# Substitutions in a nanobody against a Toprim domain protein

The target is a Toprim domain-containing protein from Zophobas morio: MKFQEIILVEGKGDVERIKQAFPNDEIDFLISHGLGFNEKLLELCRQANESRGLIVFTDPDGPGNKIREKVNEYLNFKCKNAFIDKKKIVDHGKIGVAEAELVDIVEAIKNAVTFEGNNGETIS

The starting nanobody is: EVQLVESGGGLVQAGGSLRLSCVASGIISLLLGVAWYRQPPGNERDWVATIEDDSIDYADSVKGRFTVSRDNAKNTLYLQMNSLEPEDTATYYCWDDYLAIWGQGTLVTVSS

This is the structural model for those sequences.
């Protein structure tokens, strides 16, 4: 099955991990390479969001959250956001999408919502 | 669908020139980080040249003979290959580092 949304991640390791979580699905990605405030990358994110929708799925750490903030601000918070459960990351001492359990990645992507969704969840 | 499509390959005599194109389609209107690779028959895929933003870099084996360029209005990456040698015979691939996708390749054959 082909995903509608394009998934923004920080690196190639994240792409490979997400593909493992969805082995029977075709997913298109956009990789930031840690350049969340680069205007050219932000414009690619905007084009992705307008054409197919964007799911922001950056690492749950300082740099990853800054990329998420910048992309969401540039898109007027009209993109979806996926989050790895912080509690599980702290318990395992691991940081990042590439190290997350496959079931947690599946859940994060399936539960992705816009900032203005029903729950009104605020990006911290 | 997000795709990279190479074209312009063919048969050319040694000393000749050939221009390859890589057209990005779908949502890609900016070719931020793109590269050319080549795979000689029976060998591994080798890096040829990269454009990252406005920075350009070349493999030593092609420096001075190959020129990479980009036309953002056409979403197209070019590889101008001059002074071709039989050793340049390969399938040439376009790579987009921000989308993590390959093109399907275009064959270049340089005859002696």
């Amino acid at each position: 099955m082909k995903f509608q949304e394009i998934i923004l991640v920080e690196g190639k390791g994240d792409v490979e991990r997400i593909k493992q979580a969805f082995p029977n699905d075709e997913i298109d990605f956009l990789i930031s390479h840690g350049l969340g405030f680069n205007e050219k990358l932000l414009e690619l994110c905007r084009q992705a969001n307008e054409s197919r929708g964007l799911i922001v799925f950056t690492d749950p750490d300082g740099p990853g959250n800054k990329i998420r903030e910048k992309v969401n601000e540039y898109l007027n918070f009209k993109c979806k956001n996926a989050f790895i459960d912080k509690k599980k990351i702290v318990d395992h001492g691991k940081i990042g999408v590439a190290e997350a359990e496959l079931v947690d990645i599946v859940e994060a992507i399936k539960n992705a919502v816009t900032f203005e969704g029903n729950n009104g969840e605020t990006i911290s | 669908e997000v795709q990279l499509v190479e074209s312009g390959g063919g048969l050319v005599q040694a000393g000749g020139s050939l221009r390859l194109s890589c057209v990005a389609s779908g949502i890609i209107s900016l070719l931020l980080g793109v590269a050319w690779y080549r795979q000689p028959p029976g060998n591994e895929r080798d890096w040829v040249a990269t454009i990252e933003d406005d920075s350009i870099d070349y493999a030593d084996s092609v420096k001075g003979r190959f020129t990479v360029s980009r036309d953002n209005a056409k979403n197209t990456l070019y590889l101008q290959m001059n002074s071709l040698e039989p050793e340049d015979t390969a399938t040439y691939y376009c790579w987009d580092d921000y989308l993590a996708i390959w093109g399907q390749g275009t064959l270049v054959t340089v005859s002696s």

The site combines a helical face of the target (K40 to R52), strand residues I6 and D28 to I31, and nearby K12, H33 and N38. Numbering is sequential along each chain, with no antibody scheme. All structures and outcomes are computed, and none has been tested experimentally.

Each trial modifies the best design so far, and its substitutions are carried forward only if it improves on that design.

## Trial 1: S29K/L99I

Binder S29, in CDR1, hydrogen-bonds to target Q47, while L99, in CDR3, rests on target L30. Is S29K/L99I a predicted downgrade from the starting design?

Yes, a downgrade. The variant has no reliable modeled pose, and neither substitution can be blamed individually.

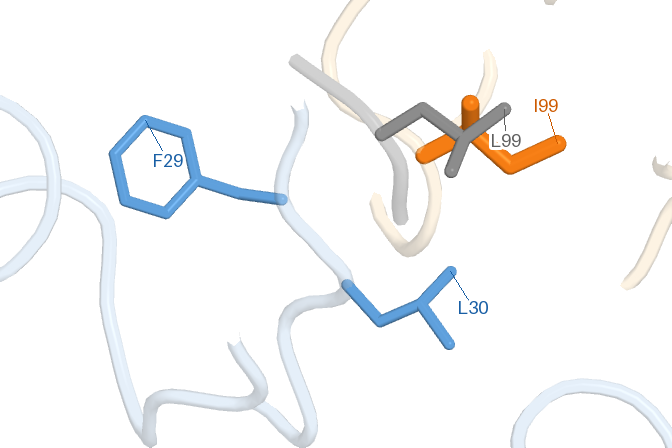
L99I near target F29 and L30, with the old side chain gray, the new one orange and target residues blue. These views use one predicted model apiece and draw its polar contacts as dashes; the text follows the consensus of the predictions, so the two can differ.

## Trial 2: I28L/L30I

In CDR1, binder I28 grazes target Q47, and binder L30 lies against target K40, E43 and L44. Is I28L/L30I predicted to bind more tightly or more loosely?

More tightly in the model, so both are kept. L28 packs against target Q47 and A48, and I30 retains its predecessor's partners. Better packing along the helix may outweigh two lost contacts: binder I27 with target I6, and the salt bridge from binder D54 to target K40.

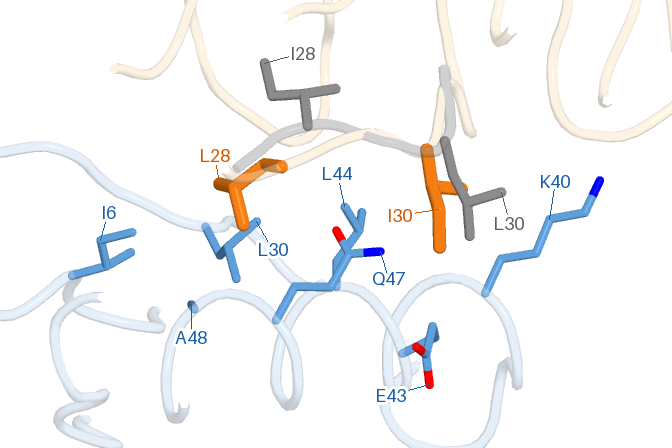
I28L and L30I among target I6, L30, K40, E43, L44, Q47 and A48.

## Trial 3: L28H

Binder L28 sits against target Q47 and A48. Where is L28H predicted to land relative to the best design so far?

Below it, with an uncertain pose. Histidine's polar ring probably suits this largely nonpolar spot less well than leucine.

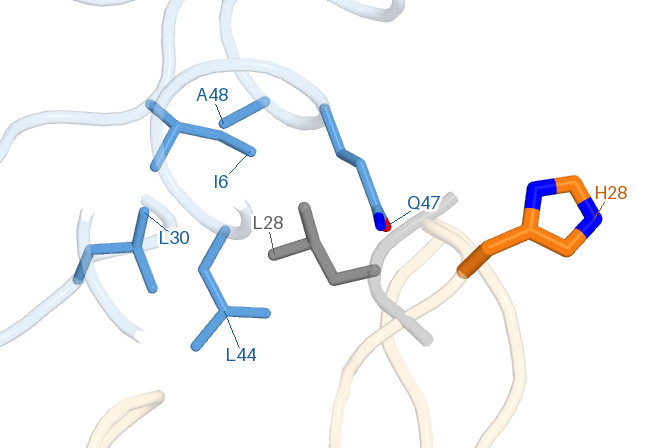
L28H near target I6, L30, L44, Q47 and A48.

## Trial 4: Y98D

Binder Y98, in CDR3, forms a backbone-to-backbone hydrogen bond with target I31 and packs against H33. Is Y98D predicted to help, hurt or be neutral?

It hurts badly, and no dependable pose emerges. Aspartate could still make the backbone bond, so the missing ring or added charge is the likelier cause.

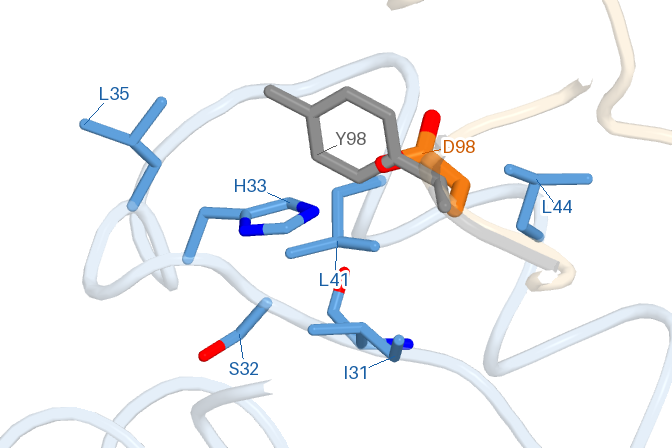
Y98D laid onto the earlier pose, near target I31, H33 and L41.

## Trial 5: L28V/D97T

Binder L28 contacts target Q47 and A48. In CDR3, D97 forms a salt bridge with target K12 and hydrogen bonds with H33. Should L28V/D97T count as a predicted downgrade?

Yes, a large one, with no convincing pose. Valine shortens the reach and threonine removes the charge, and either could be responsible.

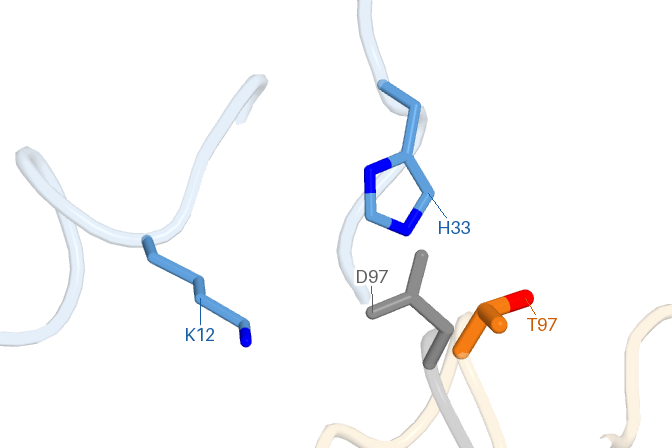
D97T beside target K12 and H33.

## Trial 6: Y98G

The ring of binder Y98 lies on target H33, and its backbone pairs with I31. Is Y98G expected to be a tighter or a looser binder?

Much looser, by prediction, and its placement is unresolved. Glycine adds no charge, which suggests that losing the ring is costly in itself, though extra flexibility may contribute.

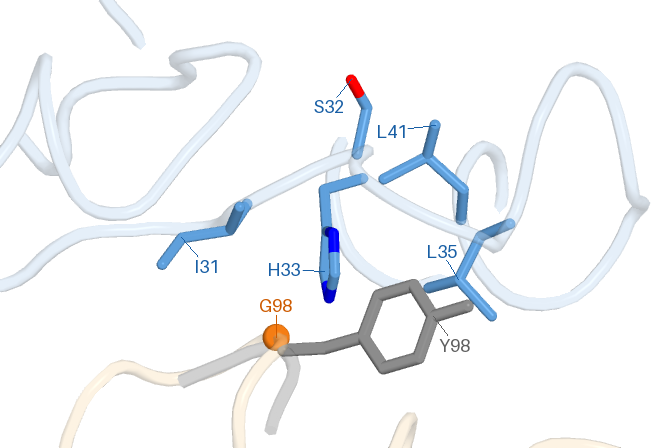
Y98G near target I31, H33 and L41.

## Trial 7: S29V

Binder S29 hydrogen-bonds to target Q47 through both backbone and side chain. Where does the model place S29V relative to the best design so far?

Below it, without a trustworthy pose. Valine lacks the hydroxyl, and its branching next to the backbone may fit this loop poorly.

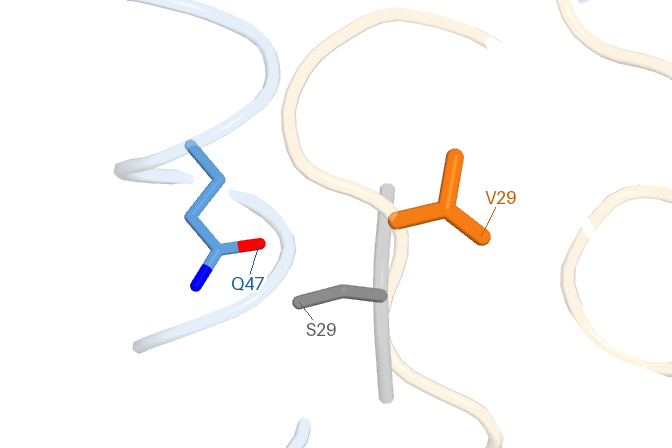
S29V beside target Q47.

## Trial 8: L32I/D53H

Binder L32, in CDR1, touches target N38, K40 and L41, while D53, in CDR2, forms a salt bridge with K40. How does L32I/D53H rate in the model: helpful, harmful or neutral?

Neutral, so neither is kept. I32 packs against target K40, L41 and L44, and H53 trades the salt bridge for a hydrogen bond to N38. The two effects could be small or could cancel.

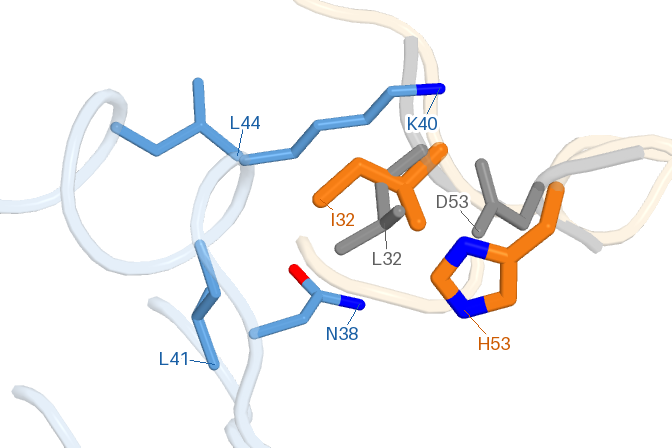
L32I and D53H near target N38, K40, L41 and L44.

## Trial 9: D97L

Binder D97 engages target K12 and H33. Is D97L a predicted downgrade?

Yes, a severe one, and the model finds no clear pose. Leucine offers neither charge nor side-chain hydrogen bonds, which these polar partners appear to need.

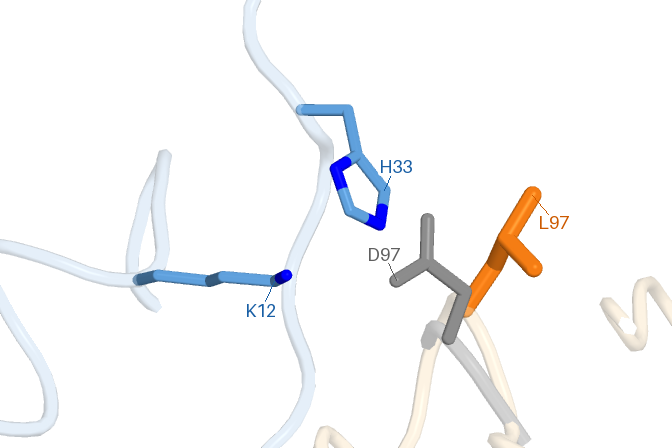
D97L beside target K12 and H33.

## Trial 10: D97K/Y98S

Together, binder D97 and Y98 hold target K12, I31 and H33. Is the predicted binding of D97K/Y98S tighter or looser?

Far looser in the model, with no settled pose. Lysine may repel target K12, and serine lacks the ring, but their shares cannot be separated.

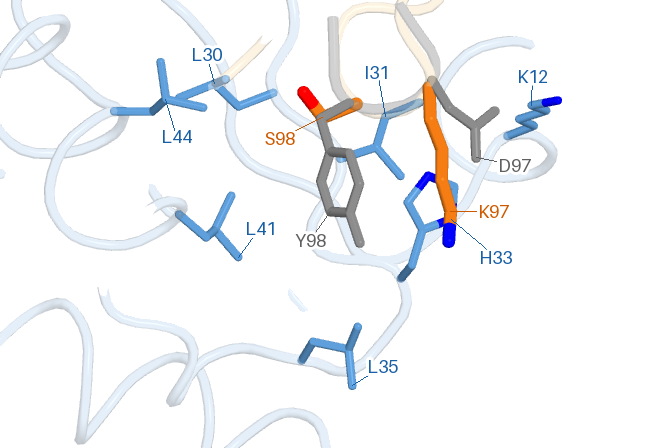
D97K and Y98S laid onto the earlier pose, near target K12, I31 and H33.

## Trial 11: L32N/E52L

Binder L32 contacts target N38, K40 and L41, whereas E52, in CDR2, has no consistent partner. Where is L32N/E52L expected to land?

Far below the best design so far, with its pose in doubt. Polar asparagine may sit badly against target L41, although E52L could also be at fault.

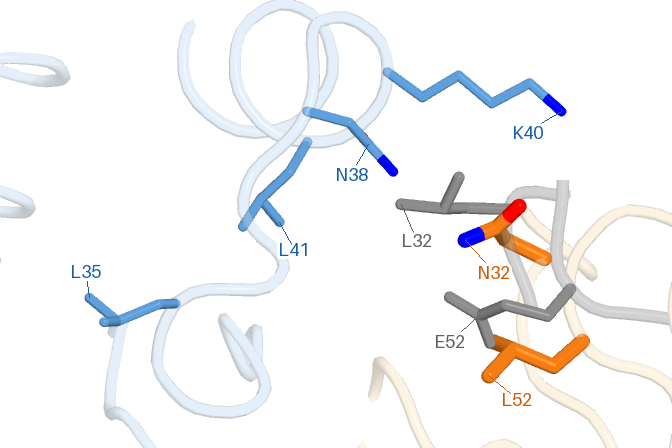
L32N and E52L, with target L35, N38, K40 and L41.

## Trial 12: L32I

Binder L32 again starts against target N38, K40 and L41. Is L32I alone predicted to help, hurt or be neutral?

It helps greatly and is carried forward. I32 exchanges target N38 for L44, plausibly a better match for a hydrophobic side chain. Binder V2 gains contact with target D28, while L99 loses its packing on target L30. In hindsight, D53H seems to have masked this benefit in trial 8.

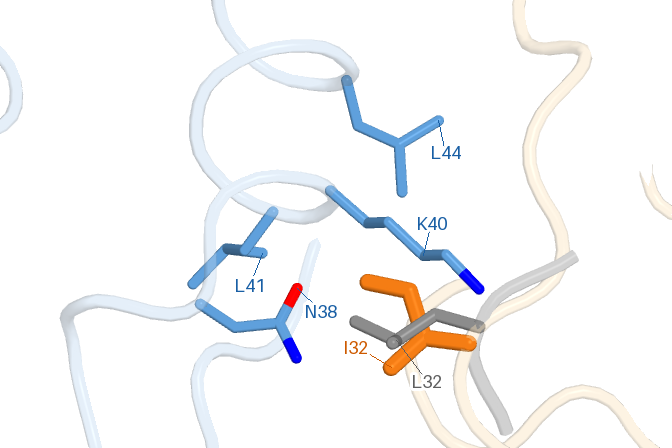
L32I among target N38, K40, L41 and L44.

## Trial 13: L28I/I32L

Binder L28 now reaches target I6, L44, Q47 and A48, and I32 meets K40, L41 and L44. Is restoring the starting residues with L28I/I32L a predicted downgrade?

Yes, a large one. I28 retains only target L44, L32 loses L44, and binder V2 leaves target D28. Binder D53 gains a salt bridge to target K40, and Y98 packs on target L41, but these apparently cannot compensate. Side-chain shape seems to matter even between isomers.

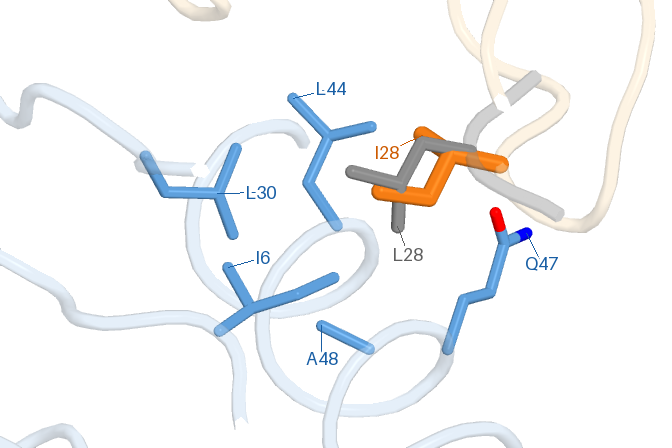
L28I near target I6, L30, L44, Q47 and A48.

## Trial 14: G33E

Binder G33, in CDR1, has no lasting contact with the target. Is G33E predicted to bind more tightly or more loosely?

Much more loosely, according to the model. E33 finds no steady partner either, and binder L99 gains contact with target L44. The contacts do not explain the drop; perhaps the loop needs glycine's small size or flexibility.

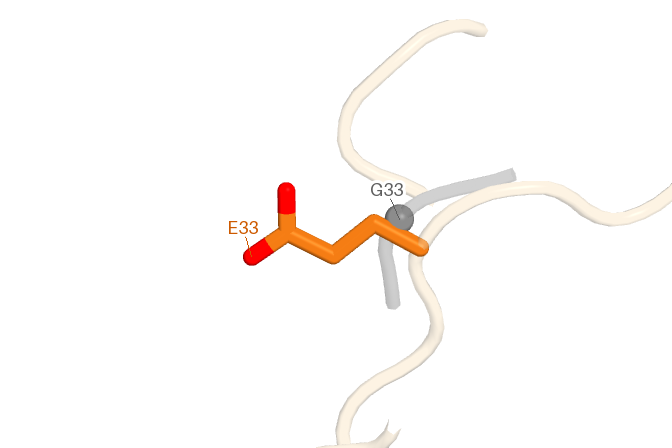
G33E, with no target residue close enough to draw.

## Trial 15: S29T/L99G

Binder S29 hydrogen-bonds to target Q47, and L99 only brushes target F29 and L30. Where does S29T/L99G fall in the predictions?

Far below the best design so far. T29 keeps the side-chain bond to target Q47 but loses the backbone one, and G99 just grazes target F29. Binder I27 moves from target S51 and R52 to I6, L30 and A48, while L28 loses target I6. Either substitution could drive this apparent shift of CDR1.

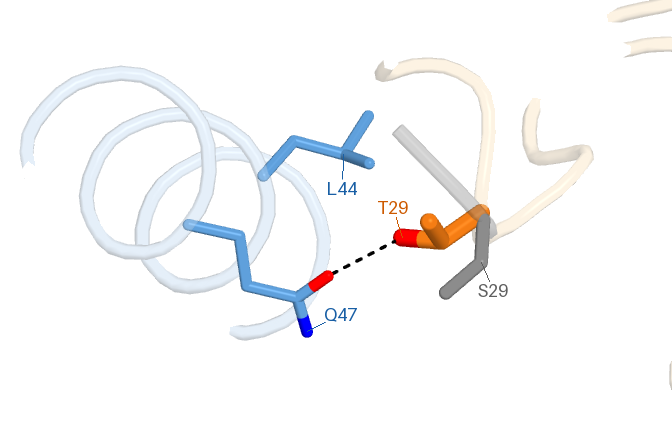
S29T near target L44 and Q47.

## Trial 16: A100K

Binder A100, in CDR3, makes slight contact with target I31. Is A100K expected to help, hurt or be neutral?

It hurts considerably, leaving no credible pose. A long, positive side chain may crowd this spot or repel nearby target K12.

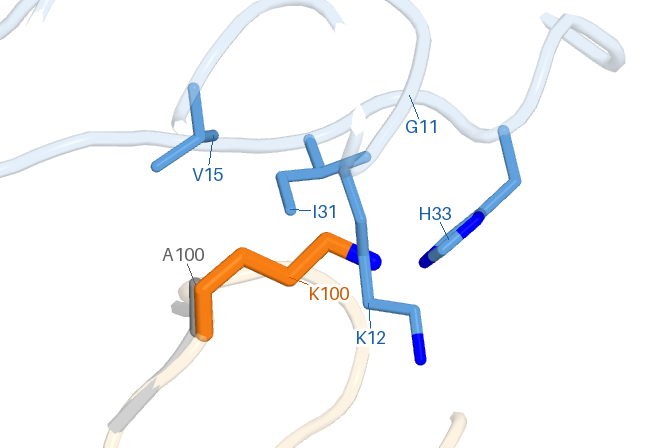
A100K laid onto the earlier pose, near target K12, V15, I31 and H33.

## Trial 17: S29K/L99K

Binder S29 bonds to target Q47, and L99 lightly touches target F29 and L30. Is S29K/L99K a predicted downgrade?

No, an upgrade, and both are kept. K29 gives up the hydrogen bonds and only skims target L44 and Q47. K99 packs against target L44, probably through its hydrocarbon stem, and binder L28 adds target L30. This packing may explain the gain, though neither lysine is tested alone. S29K fared worse in trial 1, so its accompanying residues evidently matter.

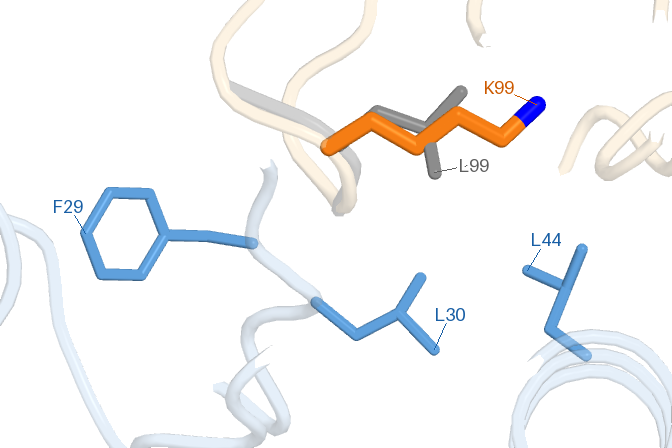
L99K near target F29, L30 and L44.

## Trial 18: I27K/D97M

Binder I27, in CDR1, rests on target S51 and R52, while D97 engages K12 and H33. Is I27K/D97M expected to bind more tightly or more loosely?

Far more loosely, by prediction, with no well-defined pose. Methionine cannot form the salt bridge, and lysine may repel target R52. Either could account for the decline.

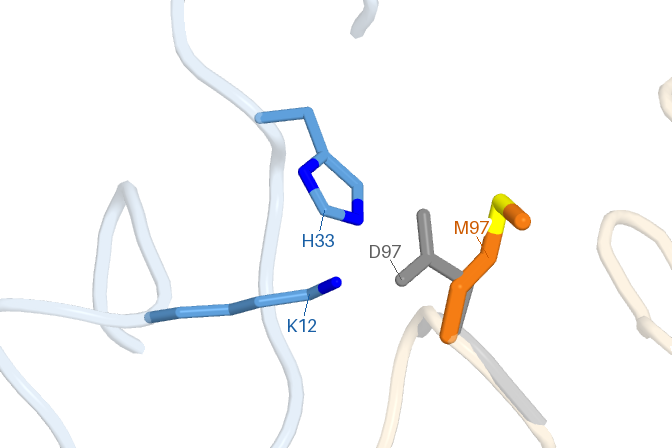
D97M laid onto the earlier pose, beside target K12 and H33.

## What this target wants from a binder

The best design overall comes from trial 17 and carries I28L/S29K/L30I/L32I/L99K: EVQLVESGGGLVQAGGSLRLSCVASGILKILIGVAWYRQPPGNERDWVATIEDDSIDYADSVKGRFTVSRDNAKNTLYLQMNSLEPEDTATYYCWDDYKAIWGQGTLVTVSS

It is predicted to be far better than the starting design, and its interface is modeled with confidence.

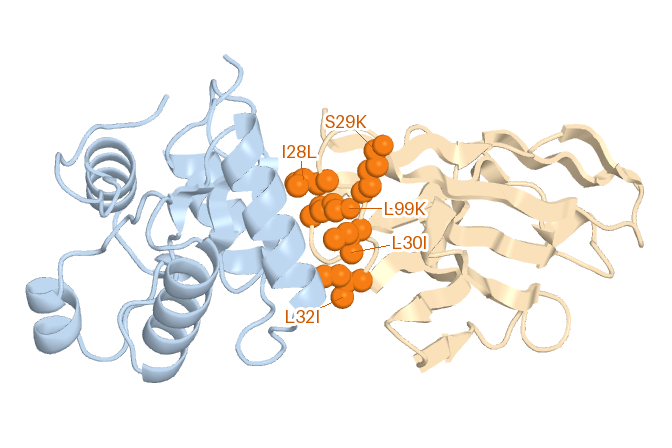
The final complex, with the target pale blue, the binder pale orange and side chains that differ from the start as orange spheres.

The predictions favor closely fitted hydrophobic side chains in CDR1. Binder L28 covers target I6, L30, L44, Q47 and A48, while binder I30 and I32 pack along the helix around K40 and L44. Isoleucine at 32 has the clearest individual support. Binder I27 extends the interface to target S51 and R52.

In CDR3, the predictions favor aspartate at 97 for target K12 and H33, and tyrosine at 98, with its ring on target H33 and its backbone paired with I31. Every variant replacing either is predicted to be far worse. Lysines at binder 29 and 99 are favored as a pair, so serine's hydrogen bonds to target Q47 appear dispensable.

The predictions argue against histidine at binder 28, valine at 29, and large charged replacements for binder G33 or A100. They also caution against treating leucine and isoleucine as interchangeable.